# Substitutions in a minibinder against a Halobacteriales DNA repair methyltransferase

The target is the methylated-DNA--protein-cysteine methyltransferase of Halobacteriales, or possibly one domain of it.

Target sequence: MEPAGIYARAIDYLDRYVQVGLAGDRIIAVSFPETPANDAATDHPLLDRLEAYFEGEPVSFESETVALTMATDHRDVLETLRSVPYGEGITVEALTRMTPGLDPDAEADVRLVRSALAENPVPLVVPDHRVRDGPSGAPPGVEQKLRSIEGLA

The binding site centres on strands rich in small and hydrophobic residues, including target A4, I6, G21, A23, I28 and A29. Loops add P3, T69, M70 and P121, while E2, R26, D39 and E119 supply charges. The binder has 70 residues and meets this surface with two helices and a loop.

Starting design: SKEEMYEKAYKLLDWIFRTNGKALGLSVINGEISEINKKVIASFISVFEKYGLDAERIKKIAEELVFKYN

Structure prediction before any mutation:
């Protein structure tokens, strides 16, 4: 029933918080701050699922409703990435090939994909950490821990 | 209440624009909000309108925040 909210919970494995921004049931942003936003709420079913993920449960976020509010070309990359399942890794080349309208032999398209990954506003839920040779919207230490949880190199 | 809803929308957008401004392409050029900003703002308006929030008021909130961080 809340139209908008910031939710956060301490995650011992990260030595950080997971913080999510919701508009209704739509996830708009995910971050991993050392200190949560002032007045962030601490009780939400998504936080319970996030906590379970960090405890090693193979939680899938593919079914979560996400509002990707960026340029169409970045959105297409991130929407394609959502289909990569828990514990499976791909390359930037593979993601480029999978993304409609992009060509992995075109340097500009590969740069676009890398840019979309680096600027991902919803890391973890949109699993940029599953792209082995790409950047992440999460801090590097967090990205490495996400890969470790899922058994990725 | 609707006023509480607008306050929470403000706090959410404030955080997003502060932390994701580059990813969203937010900028002010010659005192005016760019065309990219207008598309981003329209996307946020679309999200909040579904919960009964007034589009013009959300637009004003979003525009103020673009100026605040750019």
């Amino acid at each position: 029933m809340e139209p908008a909210g910031i939710y956060a919970r301490a995650i011992d494995y990260l030595d950080r918080y997971v913080q999510v921004g919701l508009a209704g049931d739509r996830i708009i942003a995910v971050s991993f701050p050392e200190t949560p936003a002032n007045d962030a709420a601490t009780d939400h079913p998504l936080l319970d699922r996030l906590e379970a993920y960090f405890e090693g449960e193979p939680v899938s976020f593919e079914s979560e409703t996400v509002a990707l509010t960026m340029a169409t070309d970045h959105r297409d990359v991130l929407e394609t990435l959502r289909s990569v399942p828990y514990g499976e890794g791909i390359t930037v080349e593979a993601l480029t090939r999978m993304t409609p309208g992009l060509d992995p032999d075109a340097e500009a398209d590969v740069r676009l994909v890398r840019s979309a990954l680096a600027e991902n506003p919803v890391p973890l839920v949109v699993p940029d950490h599953r792209v082995r040779d790409g950047p992440s919207g999460a801090p590097p230490g967090v990205e490495q821990k996400l890969r470790s949880i899922e058994g990725l190199a | 209440s609707k006023e509480e809803m607008y306050e929470k929308a403000y706090k959410l957008l404030d955080w997003i624009f502060r932390t994701n401004g580059k990813a969203l392409g937010l900028s002010v050029i010659n005192g005016e909000i760019s065309e990219i900003n207008k598309k981003v703002i329209a996307s946020f308006i679309s999200v909040f309108e579904k919960y009964g929030l007034d589009a013009e008021r959300i637009k004003k909130i979003a525009e103020e925040l673009v100026f605040k961080y750019n």

All structures and outcomes here are computed predictions, untested by experiment.

## Mutant 1: A23Y

The predicted affinity conferred by A23Y roughly equals that of the starting design. Binder A23, in the first helix, only grazes target M70 and E119. Tyrosine reaches far enough to rest against E119, but the contact seems to add little, and alanine stays.

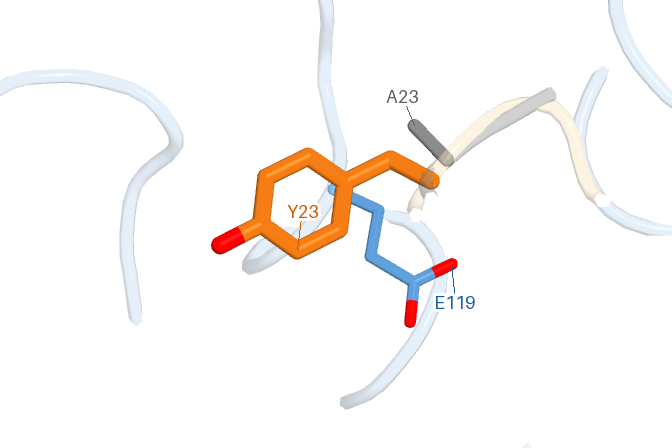
A23Y beside target E119, with the old side chain in gray, the new one in orange and the target in blue. Here and below, any dashes link polar atoms that lie close in one sampled model; the text counts only contacts that most of the models share.

## Mutant 2: W15H

As far as binding the target goes, W15H is predicted to be highly detrimental. Binder W15, in the first helix, lies across target I6, Q19, V20, G21 and A29. With histidine, the binder cannot be placed reliably. A smaller, more polar ring probably fails to cover this broad patch, and W15 is kept.

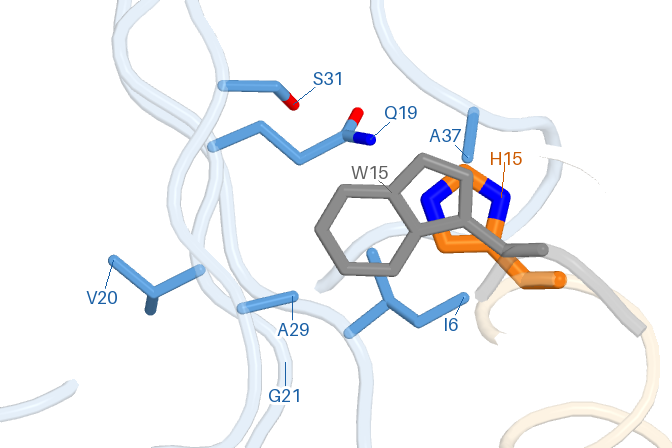
W15H with target residues including I6, Q19, V20, G21 and A29.

## Mutant 3: W15F+V47I

W15F+V47I, when placed in the starting design, unfavorably shifts modelled binding. Originally, binder W15 covers the strands and V47, in the second helix, touches target A23. The mutant has no dependable bound structure, so its contacts are unknown. The smaller ring is a plausible cause, but the two effects cannot be separated, and neither substitution is kept.

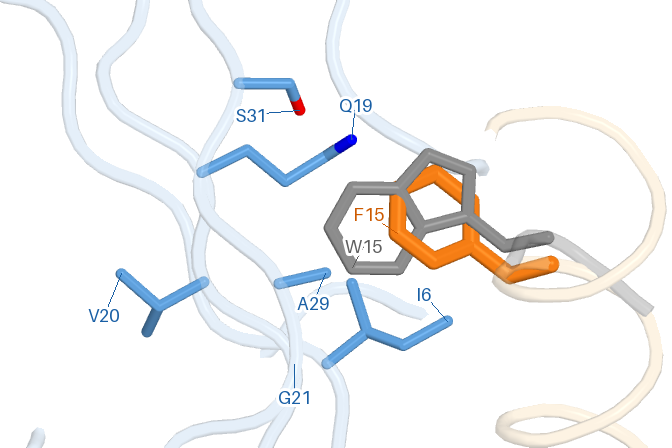
W15F with target I6, Q19, V20, G21, A29 and S31.

## Mutant 4: N20Q+Y51E

Once N20Q+Y51E is introduced, the binder is predicted to bind much more tightly. In the first helix, Q20 rests on target P121 as asparagine does. In the second, E51 keeps the tyrosine's contacts with target P3 and G24, adds A23 and forms a salt bridge with R26. Binder V47 gains a backbone hydrogen bond to the same arginine, while binder F44 leaves target I28.

The charge pairing is a tempting explanation, but neither substitution is tested alone. Both go forward in the best design so far.

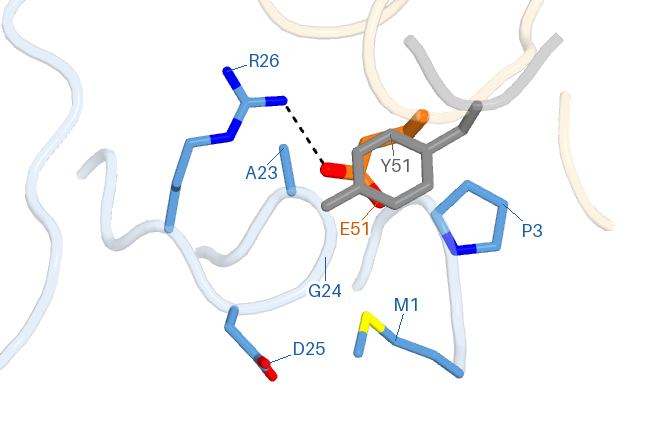
Y51E with target residues including P3, A23, G24 and R26.

## Mutant 5: L12M+E51L

The L12M+E51L mutant is a weaker predicted binder than the best design so far. In the first helix, M12 keeps the leucine's contacts with target A4, I6 and G21 and adds G5 and L22. Binder L51 lies against target E2, A4 and A23, giving up P3, G24 and the R26 salt bridge.

Binder M5 gains target M1, but binder K8, F48 and F53's forerunner contacts aside, the losses spread: K8 loses its salt bridge to target E2, F48 leaves target A23 and L53 leaves target P3. These losses may outweigh the gains, and the pair is dropped.

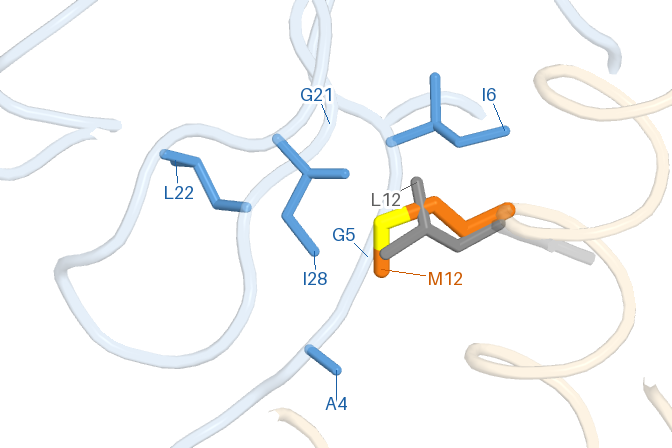
L12M with target A4, G5, I6, G21, L22 and I28.

## Mutant 6: W15F

With W15F alone, the binder is expected to bind far less avidly. Phenylalanine retains target I6 and Q19 but loses V20, G21 and A29, and binder I16 also parts from target A29. As with histidine, an aromatic ring is apparently not enough: the patch seems to need the breadth of tryptophan, which stays.

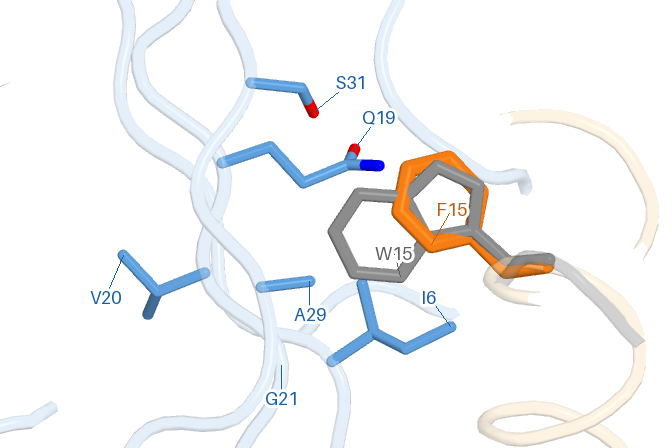
W15F against target I6, Q19, V20, G21, A29 and S31.

## Mutant 7: F48T

The computed affinity conferred by F48T about matches that of the best design so far. Binder F48, in the second helix, sits on target A4 and A23, which threonine hardly reaches. Binder L24, F44 and V47 gain packing on target T69, I28 and R26 respectively, while binder I16 leaves target A29 and the V47 hydrogen bond disappears. The changes may cancel, and F48 is retained.

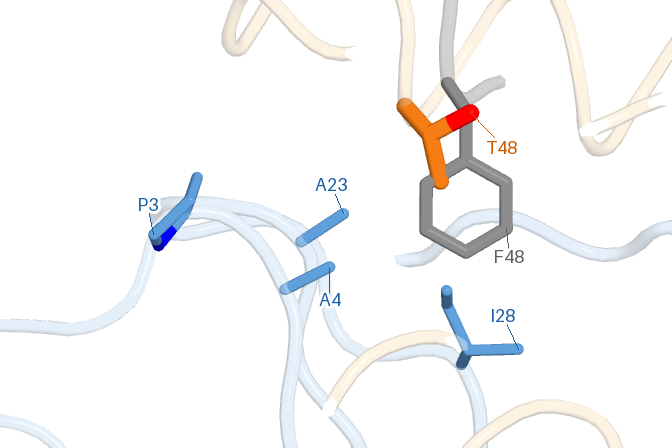
F48T with target P3, A4, A23 and I28.

## Mutant 8: L53F

For predicted binding, L53F is beneficial. Leucine in this binder loop touches target P3, whereas phenylalanine covers both P3 and A4. Binder F48 meanwhile trades target A23 for I28. Aromatic rings often pack well against proline, which may explain the gain along with the wider coverage. L53F joins N20Q+Y51E in the best design so far.

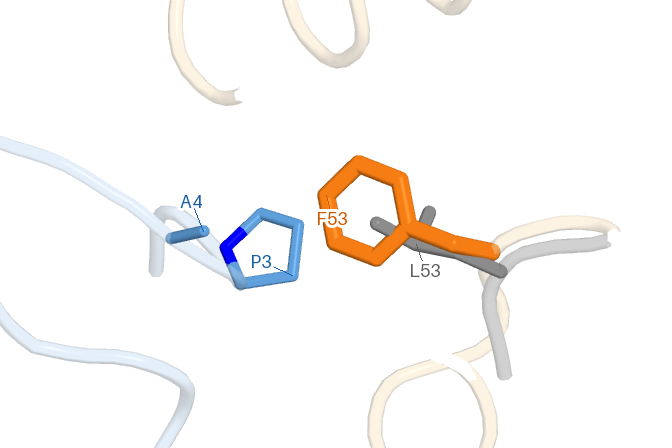
L53F with target P3 and A4.

## Mutant 9: S43A

S43A, when placed in the best design so far, leaves modelled binding about where it was. Either residue at this second-helix position contacts target T69, so the hydroxyl appears dispensable. A new contact between binder K22 and target E119 brings no evident benefit, and S43 stays.

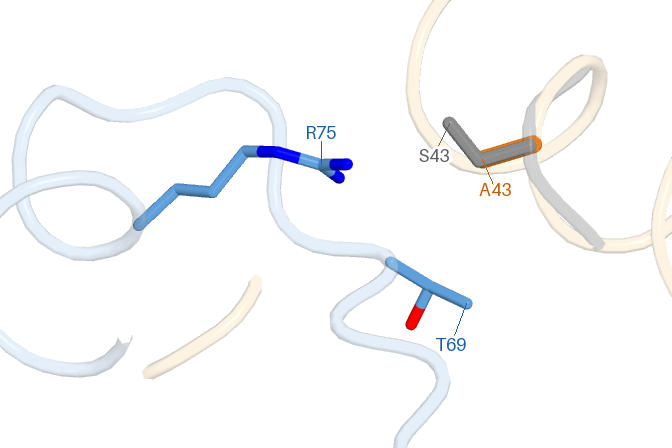
S43A with target T69 and R75.

## Mutant 10: V40I+K50A

Once V40I+K50A is introduced into the second helix, the binder is predicted to bind much as before. Residue 40 only brushes target T69 in either form, and A50 largely gives up the lysine's contact with target R26. Lost packing may offset relief from having two positive charges close together. Neither substitution is carried forward.

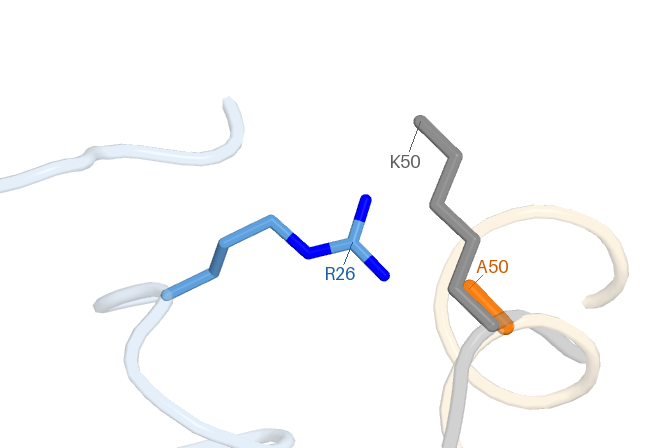
K50A with target R26.

## Mutant 11: E51V

The E51V mutant is essentially no different from the best design so far in predicted binding. Valine keeps target A23 and touches P3 in place of G24, but cannot form the salt bridge with R26. Binder K50 also leaves that arginine. The bridge therefore looks dispensable, which cautions against crediting it for the effect of N20Q+Y51E. E51 stays.

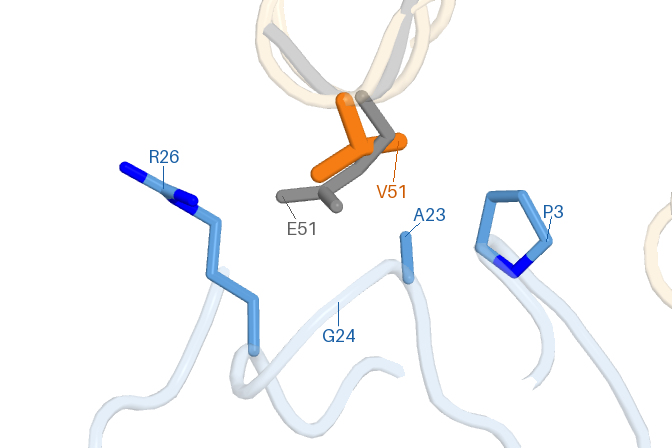
E51V with target P3, A23, G24 and R26.

## Mutant 12: V40Q+K50W

With V40Q+K50W, the binder is expected to bind about as before. Binder Q40 skims target M70 and A71 as well as T69. W50 replaces lysine against target R26, and binder E51 loses its salt bridge, again suggesting that this pairing is not essential. The substitutions are set aside.

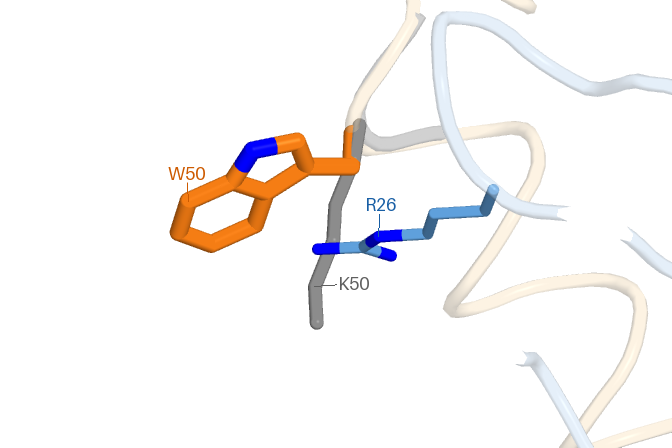
K50W with target R26.

## Mutant 13: L12M

The predicted affinity conferred by L12M alone is level with that of the best design so far. Methionine adds target G5 and L22 to the leucine's I6 and G21. Binder Q20 gains a hydrogen bond to the backbone of target P121, and binder V40 and F44 reach target A71 and I28 respectively. More contacts need not mean a better design, and L12 stays.

The decline with L12M+E51L thus probably reflects E51L or the combination, although that mutant lacks L53F.

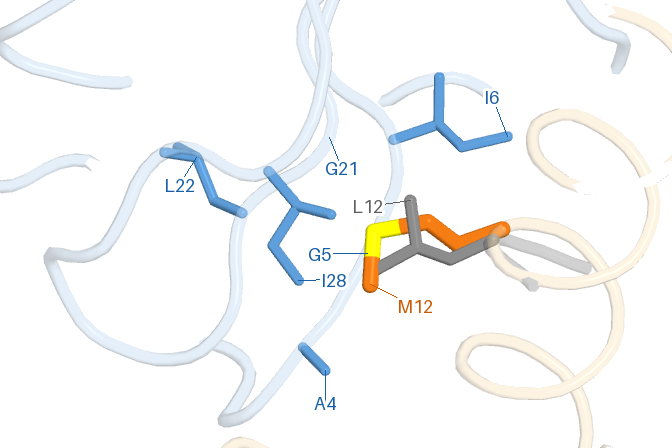
L12M among target A4, G5, I6, G21, L22 and I28.

## Mutant 14: N37S

As far as computed binding goes, N37S is beneficial. Neither asparagine nor serine at this second-helix position makes a lasting contact with the target. Elsewhere, binder Q20 gains a hydrogen bond to the backbone of target P121, and binder F44 settles on target I28. Both also appear with the neutral L12M, so the contacts do not explain the improvement. N37S is carried forward.

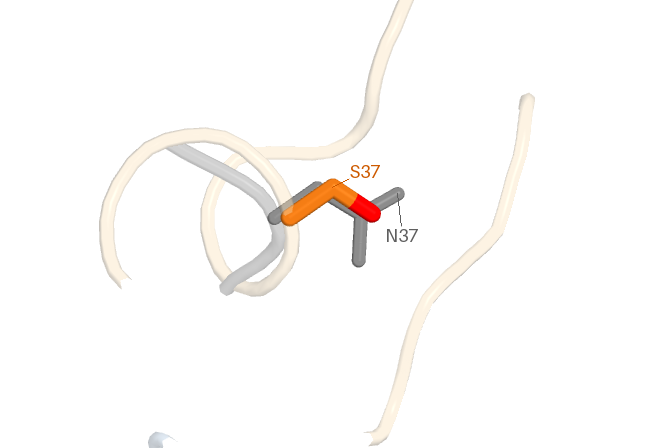
N37S, with no target residue close enough to be drawn.

## Mutant 15: K11G

K11G, when placed in the best design so far, leaves predicted binding roughly unchanged. Glycine removes the salt bridge from this first-helix position to target D39 and scarcely reaches D39 or I6. Binder K8 also loses its bridge to target E2, which now has the like-charged binder E4 nearby. These charge pairs may contribute little, as is common when water competes for them. K11 stays.

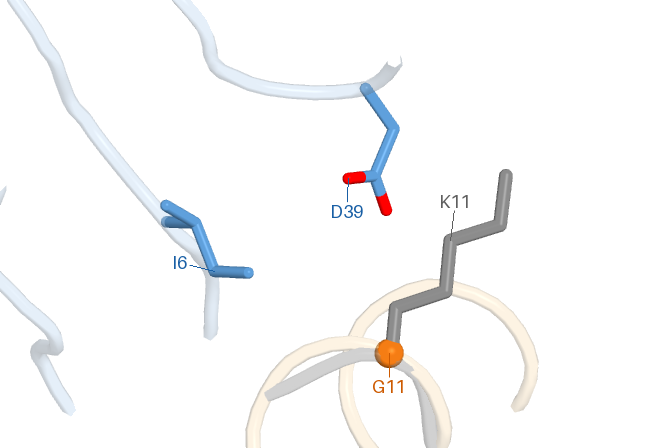
K11G with target I6 and D39.

## Mutant 16: K11N

Once K11N is introduced, the binder is modelled to bind much as before. Asparagine replaces the salt bridge with packing and a hydrogen bond to target D39, and binder K8 again loses its bridge to target E2. A positive charge seems unnecessary here, but the substitution is not kept.

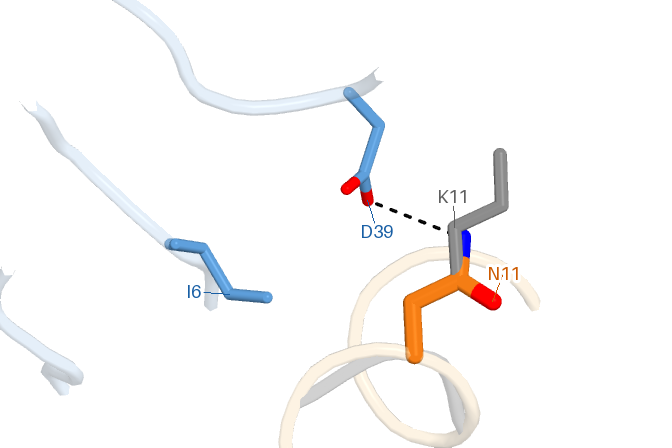
K11N with target I6 and D39.

## Mutant 17: K11R

The K11R mutant is comparable to the best design so far in predicted binding. Arginine preserves the charge and the salt bridge to target D39, a conservative change at an apparently tolerant position. Lysine remains.

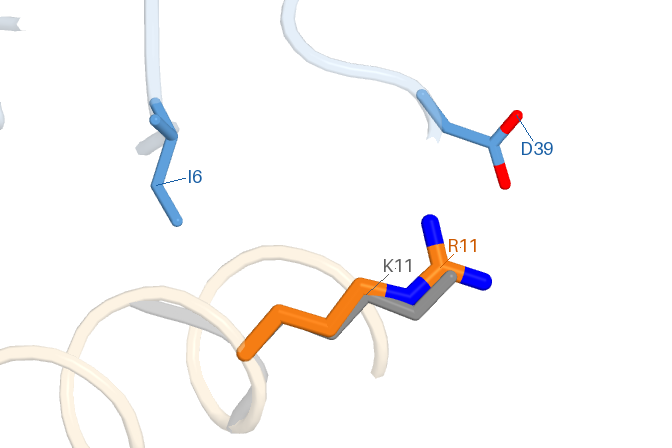
K11R with target I6 and D39.

## The overall best design

The best design carries N20Q+N37S+Y51E+L53F. It is predicted to bind far better than the starting design, and its interface is modelled with confidence.

Final sequence: SKEEMYEKAYKLLDWIFRTQGKALGLSVINGEISEISKKVIASFISVFEKEGFDAERIKKIAEELVFKYN

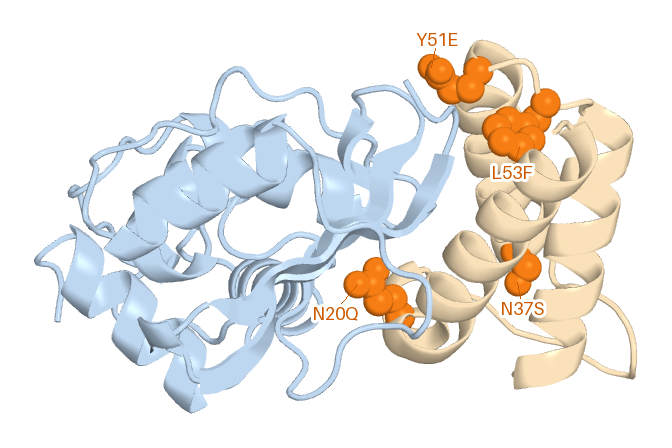
The final complex, with the target in pale blue, the binder in pale orange and the side chains that differ from the start as orange spheres.

## What this target wants from a binder

The predictions favor tryptophan at binder position 15, spread over target I6, Q19, V20 and A29. Hydrophobic binder residues L12, I16, F44 and F48 extend the coverage of the strands, although methionine at 12 and threonine at 48 are tolerated. Phenylalanine is preferred to leucine at binder 53, over target P3 and A4.

They also favor binder Q20 and E51, tested as a pair, beside target P121 and R26 respectively, though valine serves about as well at 51. Serine is favored at binder 37 for reasons that remain unclear. Binder positions 11, 23, 40, 43 and 50 accept the substitutions tried, and no individual salt bridge appears essential.

The changes to avoid, on these predictions, are the L12M+E51L combination and, above all, a smaller ring at position 15.